The target is an ankyrin repeat domain-containing protein from Actinomycetes.

Target sequence: MDDQGLDELRALAASGNRDAIDQLVELAGERGDTAELRRLADAGSRDAVDQLVELAGERGDTAELRRLADAGSRDAAEMLDEQGEAGQL

Starting minibinder sequence: LSIATRAILLYYALKRPFRRELLEEYMRKMREAAEKGEDAEEAVKRIREEKERLEAEKDEKLREEAARRLA

Predicted complex (target, then binder):
Amino acid sequence: MDDQGLDELRALAASGNRDAIDQLVELAGERGDTAELRRLADAGSRDAVDQLVELAGERGDTAELRRLADAGSRDAAEMLDEQGEAGQL
Amino acid sequence: LSIATRAILLYYALKRPFRRELLEEYMRKMREAAEKGEDAEEAVKRIREEKERLEAEKDEKLREEAARRLA
Repeated sequence: MDDQGLDELRALAASGNRDAIDQLVELAGERGDTAELRRLADAGSRDAVDQLVELAGERGDTAELRRLADAGSRDAAEMLDEQGEAGQL
Repeated sequence: LSIATRAILLYYALKRPFRRELLEEYMRKMREAAEKGEDAEEAVKRIREEKERLEAEKDEKLREEAARRLA
């Protein structure tokens, strides 16, 4: 997708177009763009939340997992419980 | 990583290509509905509902498959 198409997609998403939001989520996930994924998650995208959980889990990003669990992700909460156990010395 | 954490990560890896396939299918069906002159509001409702149904049905199977592969 060229830059003009991306700008149009972002404008549509900003106006609440659900198709545009879904497309932006997949693009952000391909790029690992957590800032964009977080913005889309805040806009209500469940898929964006799932992709953030995947990235945070892969990275061991405990702070992000905690935020996602607070936002309602059971997978993030599950990962946090296991990290707490693994971190015990 | 624990087995449970690895199962969750594998589930997401399996779900990603399926989610992308569903989005491509959704966009194709929306284009076809527009070409046929179908009412846009009715097409969105019908096609989005089908996409969500397929995703929900596959979701449980994908979690089971991830768990099986790591068992």

All structures are computed, and every gain or loss in binding described here is a prediction rather than a measurement.

## Variant 1: positions 8, 13 and 63

I8→Y + A13→R + R63→N is predicted to be severely damaging relative to the starting design, which remains the template, the best design so far. In the template, I8 on the binder's first helix lies against target D75, E78 and M79, A13 grazes target E54, and R63 on the second helix forms a salt bridge with target D75. The variant cannot be placed reliably. Crowding by tyrosine or the loss of a charge pair could each be responsible.

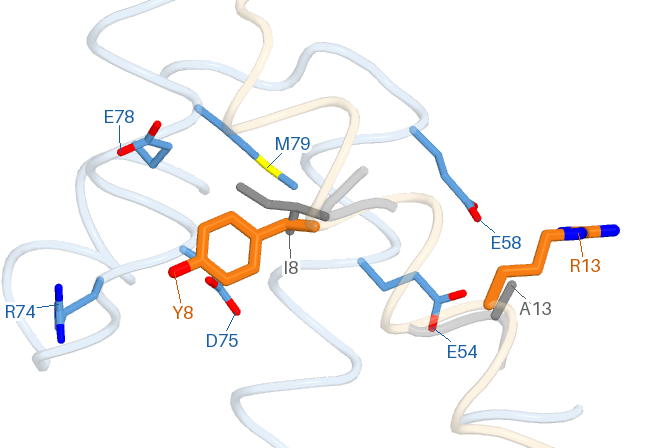
I8→Y and A13→R, overlaid on the template's pose near target E54, D75, E78 and M79, with old side chains gray, new ones orange and target residues blue. In every panel, a dashed line is a polar contact in that particular model; the text goes by what most predictions agree on, which may be fewer bonds.

## Variant 2: positions 9, 11 and 27

L9→R + Y11→R + M27→E ranks far worse. Binder L9 normally rests on target E54, G57, E58 and M79, while Y11 brushes target D75 and M27 meets target Q23. No dependable model of the complex emerges. Although the target is acidic, arginine may suit the partly nonpolar site around L9 poorly, and E27 may add repulsion.

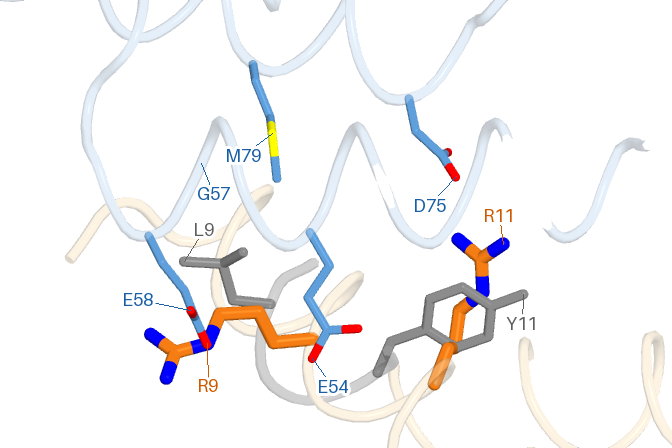
L9→R and Y11→R near target E54, G57, E58, D75 and M79.

## Variant 3: positions 9 and 12

The predicted effect of L9→F + Y12→D is negative. In the template, binder Y12 covers target D50, V53, E54 and D75 and hydrogen-bonds to D75. The variant sits differently, with neither F9 nor D12 in lasting contact. Aspartate removes a broad ring and brings negative charge to an acidic patch, a plausible cause, though phenylalanine may contribute.

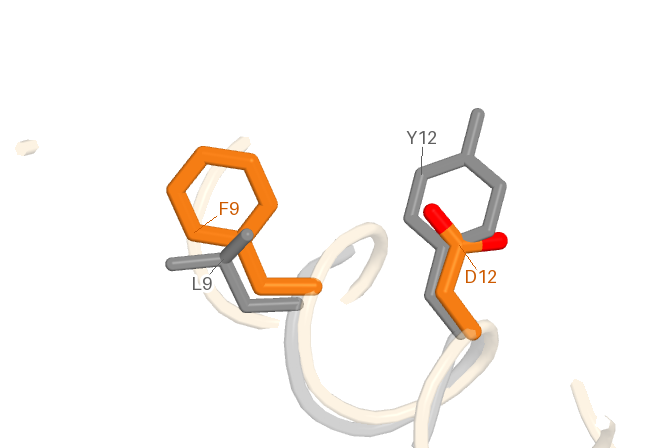
Y12→D and L9→F, with the old binder overlaid on the new pose and no target residue near enough to draw.

## Variant 4: positions 11, 16 and 26

Y11→I + R16→L + Y26→L comes out far behind in the prediction. The template's R16 pairs with target E54, its Y26 leans on target D19, and its Y11 just reaches target D75. The variant's placement is uncertain. All three replacements are purely aliphatic, offering these carboxylates neither a countercharge nor a hydrogen bond.

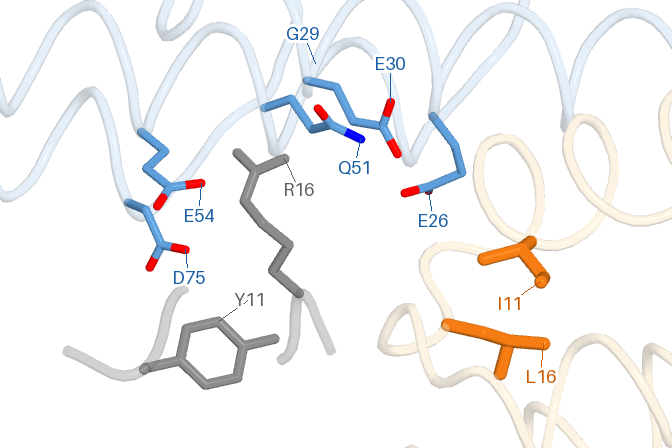
R16→L and Y11→I, overlaid on the template's pose near target Q51, E54 and D75.

## Variant 5: positions 5 and 47

T5→I + I47→L is predicted to be advantageous and becomes the template. Binder T5 touches target M79 and hydrogen-bonds to target E82; I5 gives up that bonding and packs against both. Nonpolar contact with methionine and the glutamate stem may outweigh exposed hydrogen bonds. Binder position 47 has no persistent target contact in either form, but an indirect contribution remains possible. Binder R20 also stops packing against target E26.

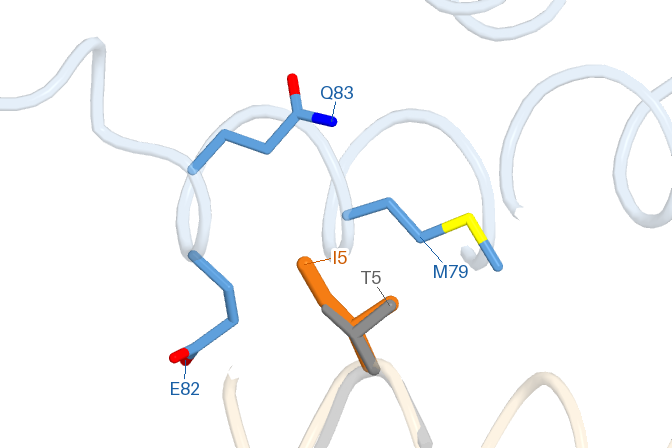
T5→I beside target M79, E82 and Q83.

## Variant 6: positions 27 and 54

M27→F + L54→K ranks worse. Binder M27 only skims target Q23 in this template, whereas F27 presses against target D19 and Q23. Binder position 54 stays off the interface. Elsewhere, binder K51 gains a salt bridge to target D19 and binder R20 loses its bridge to target E26. The ring may fit this polar surface poorly, but the contacts do not settle the cause.

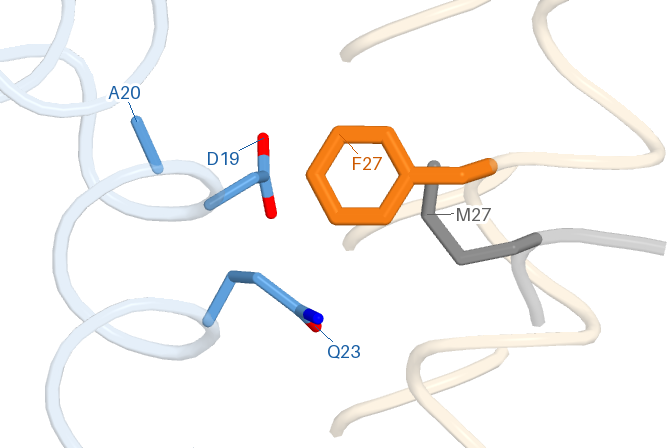
M27→F beside target D19, A20 and Q23.

## Variant 7: positions 44, 49 and 70

V44→Q + E49→A + L70→A comes out ahead in the prediction, and all three substitutions are carried forward. On the second helix, binder V44 has no stable partner, but the longer, polar Q44 hydrogen-bonds to target D19. Binder positions 49 and 70 do not engage the target before or after. Binder R20 and M27 settle back against target E26 and Q23, respectively, while L9 slips off target E54. The new bond and the removal of a negative charge may both help.

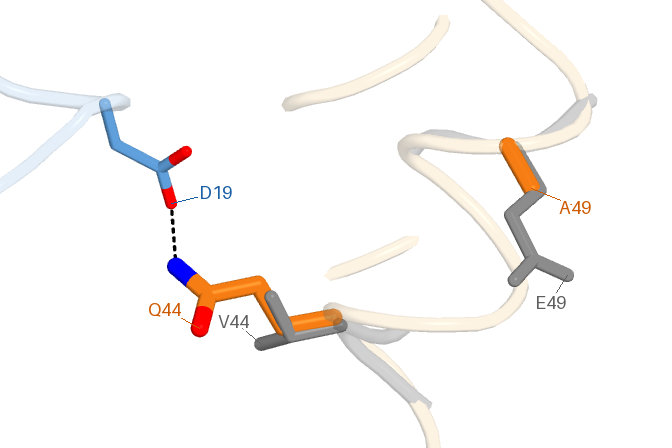
V44→Q and E49→A, shown with target D19.

## Variant 8: positions 9 and 15

L9→N + K15→P is predicted to be very harmful. Binder L9 packs against target G57 and M79, and binder K15 forms a salt bridge with target D50. The variant yields no trustworthy arrangement. Asparagine sacrifices the nonpolar surface, while proline removes the charge and probably distorts the main binding helix.

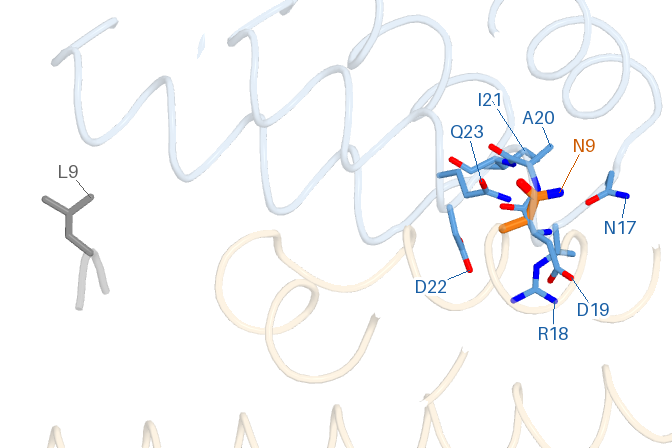
L9→N, overlaid on the template's pose, with target N17 through Q23 drawn.

## Variant 9: positions 8, 19 and 20

I8→T + R19→K + R20→A ranks much worse. Both binder arginines pair with target E26 in the template, and R19 also lies along target D47 and Q51. The variant's position is unresolved. Lysine keeps the charge but lacks arginine's broad bonding group, alanine offers neither, and threonine reduces the nonpolar surface that binder I8 presents to target M79. Their separate costs are unknown.

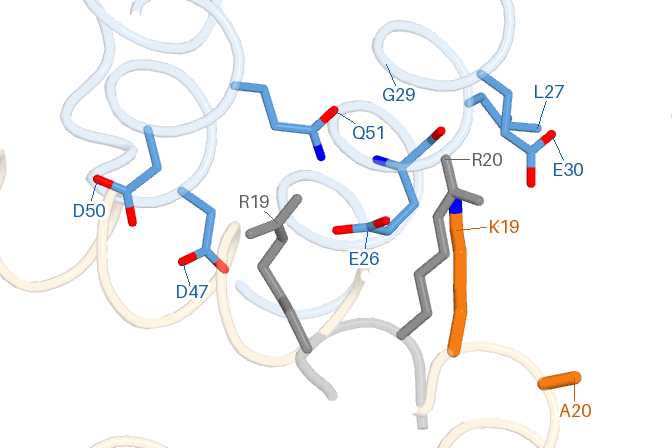
R19→K and R20→A, overlaid on the template's pose near target E26, D47 and Q51.

## Variant 10: positions 4, 8 and 23

For A4→Q + I8→V + L23→P, the predicted effect is strongly negative. Binder A4 sits against target E82, I8 against target D75, E78 and M79, and L23 against target D22, Q23 and E26. No reliable complex is found. A proline within the first helix is the likeliest cause, so this says little about glutamine or the conservative valine.

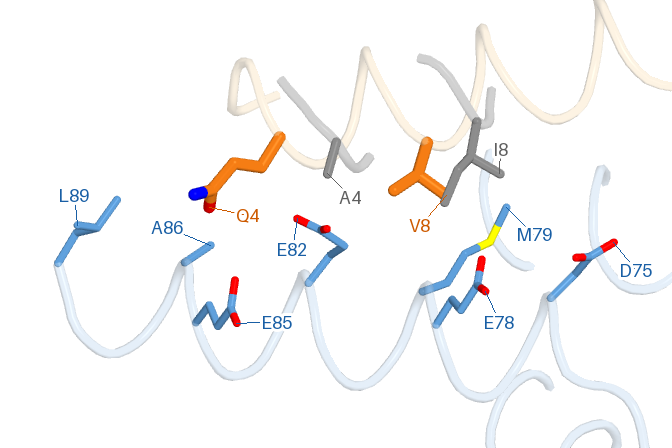
I8→V and A4→Q near target D75, E78, M79 and E82.

## Variant 11: positions 9, 23 and 51

L9→Y + L23→W + K51→R falls far behind in the prediction. Binder Y9 keeps leucine's contacts with target G57 and M79 and adds a hydrogen bond to the G57 backbone. Binder W23 retains target Q23 and E26 but loses D22, and R51 scarcely reaches target D22, where K51 makes a salt bridge. Binder R19 leaves target E26 and Q51 for D50, and A4 lifts off target E82. The larger rings may prevent the helix from seating closely, despite the added bond.

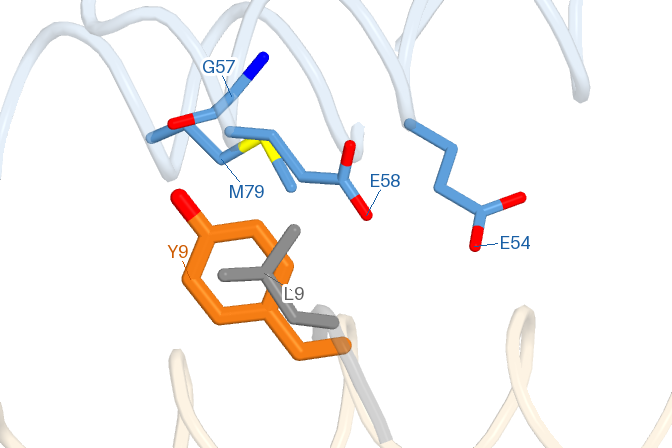
L9→Y beside target E54, G57, E58 and M79.

## Variant 12: positions 4, 5 and 44

A4→R + I5→T + Q44→K is predicted to be tolerated, ranking about level, and the template is unchanged. Binder R4 keeps alanine's contact with target E82 and adds a salt bridge to target E78. T5 exchanges isoleucine's packing on target E82 for a hydrogen bond and touches target M79. K44 loses glutamine's bond to target D19, only brushing it and target N17. Gains and losses may cancel, or each may be small.

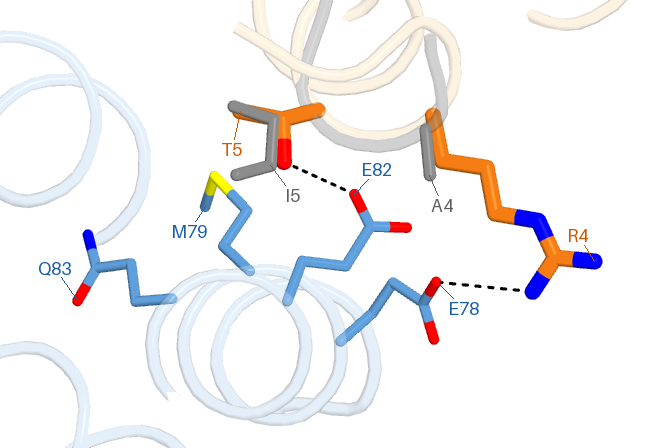
I5→T and A4→R beside target E78, M79 and E82.

## Variant 13: positions 17, 21 and 54

P17→E + E21→K + L54→K is predicted to be helpful and becomes the template. None of these binder positions holds a steady target contact, before or after. Nevertheless, binder K15 now packs against target D50, and binder R19 leaves target E26 and Q51 to form salt bridges with D47 and D50. Binder R20 loses its packing on target E26. Removing proline may regularize the first helix, and the more positive net charge may suit the acidic target. L54→K also appears in the poorer variant 6, so it does not guarantee a predicted gain.

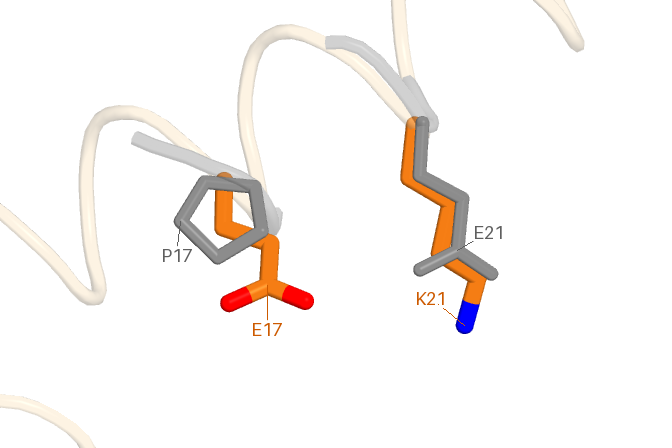
P17→E and E21→K, with no target residue near enough to draw.

## Variant 14: positions 8, 16 and 44

I8→Y + R16→S + Q44→R is predicted to be highly damaging. Binder I8 rests on target D75, E78 and M79, R16 lies against target Q51 and pairs with E54, and Q44 bonds to target D19. The variant cannot be positioned with confidence. Serine is too short and uncharged to replace arginine, and tyrosine may crowd the site, as suggested for variant 1.

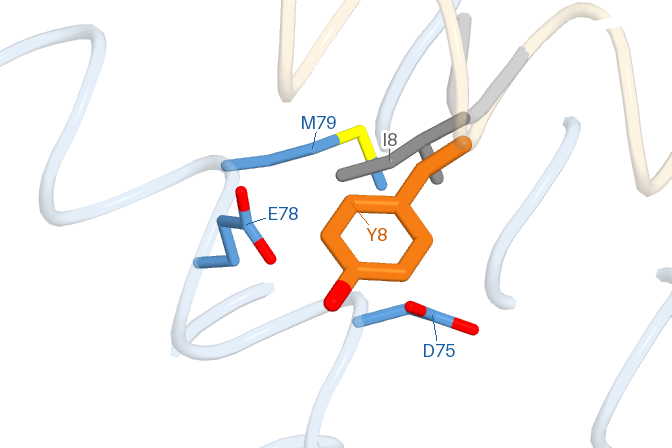
I8→Y, overlaid on the template's pose near target D75, E78 and M79.

## Variant 15: positions 4, 19 and 52

A4→H + R19→N + E52→M ranks worse. Binder H4 extends alanine's contact with target E82 by packing against and hydrogen-bonding to target E78. However, N19 hardly reaches target D47, forfeiting arginine's salt bridges to D47 and D50, and M52 abandons the bridge between binder E52 and target R18. The lost charge pairs probably outweigh anything histidine adds.

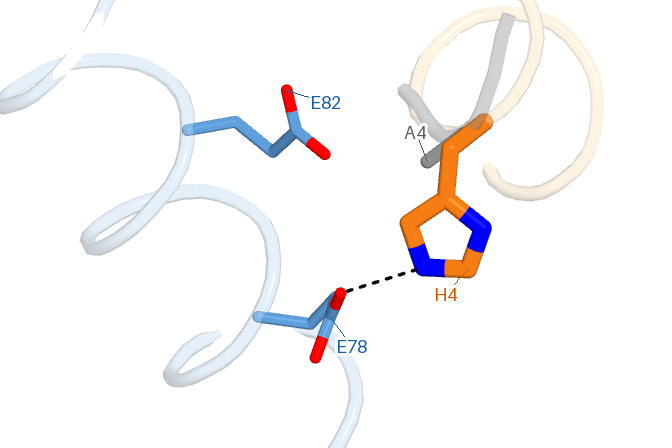
A4→H beside target E78 and E82.

## Variant 16: positions 23 and 48

The predicted effect of L23→Y + R48→W is sharply negative. Binder Y23 trades leucine's packing on target D22 and Q23 for hydrogen bonds to target D19 and Q23 and packing on D19. Binder R48, although close to the like-charged target R18, forms salt bridges with target D19 and D22; W48 merely lies against all three. Binder R19 gains a bridge to target D22 but loses D50, K15 stops packing on target D50, and S2 loses its hydrogen bond to target E82. Lost charge pairing and a shift imposed by the rings probably outweigh the relieved repulsion.

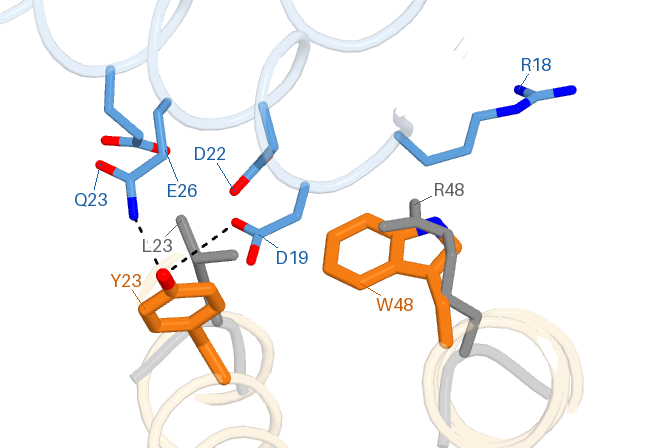
R48→W and L23→Y beside target R18, D19, D22 and Q23.

## The final design and the target's preferences

Variant 13 is the best design overall. It combines T5→I + P17→E + E21→K + V44→Q + I47→L + E49→A + L54→K + L70→A, ranks far better than the start and has a confidently predicted interface.

Final sequence: LSIAIRAILLYYALKREFRRKLLEEYMRKMREAAEKGEDAEEAQKRLRAEKERKEAEKDEKLREEAARRAA

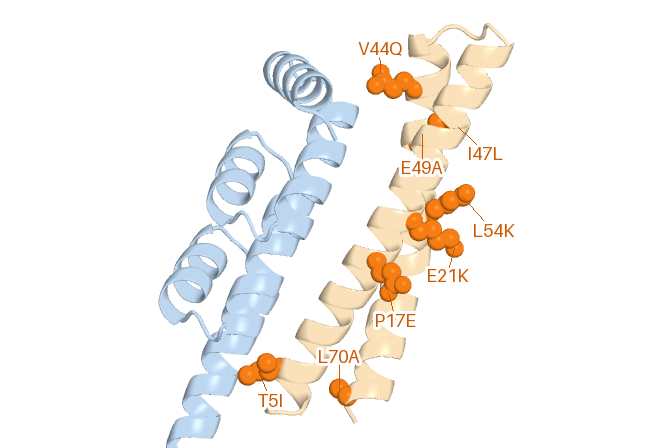
The final complex, with the target pale blue, the binder pale orange and side chains that differ from the start as orange spheres.

Because substitutions are always combined, preferences at single positions are inferred. The predictions favor an unbroken first helix with aliphatic binder residues I5, I8 and L9 around target M79, although threonine at position 5 appears workable. They also favor Y12 across target D50, V53, E54 and D75, and L23 against target D22 and Q23.

Around these, the predictions favor long, positive binder side chains facing carboxylates: K15 and R19 at target D50, R19 also at D47, R16 at E54, R48 and K51 at D22, R48 also at D19, and R63 at D75. Binder Q44 and Y26 supply hydrogen bonds to target D19, and binder E52 complements target R18.

The predictions argue against prolines in the first helix, aromatic replacements at binder positions 8, 9, 23, 27 and 48, aspartate at position 12, and giving up established salt bridges for extra packing or hydrogen bonds.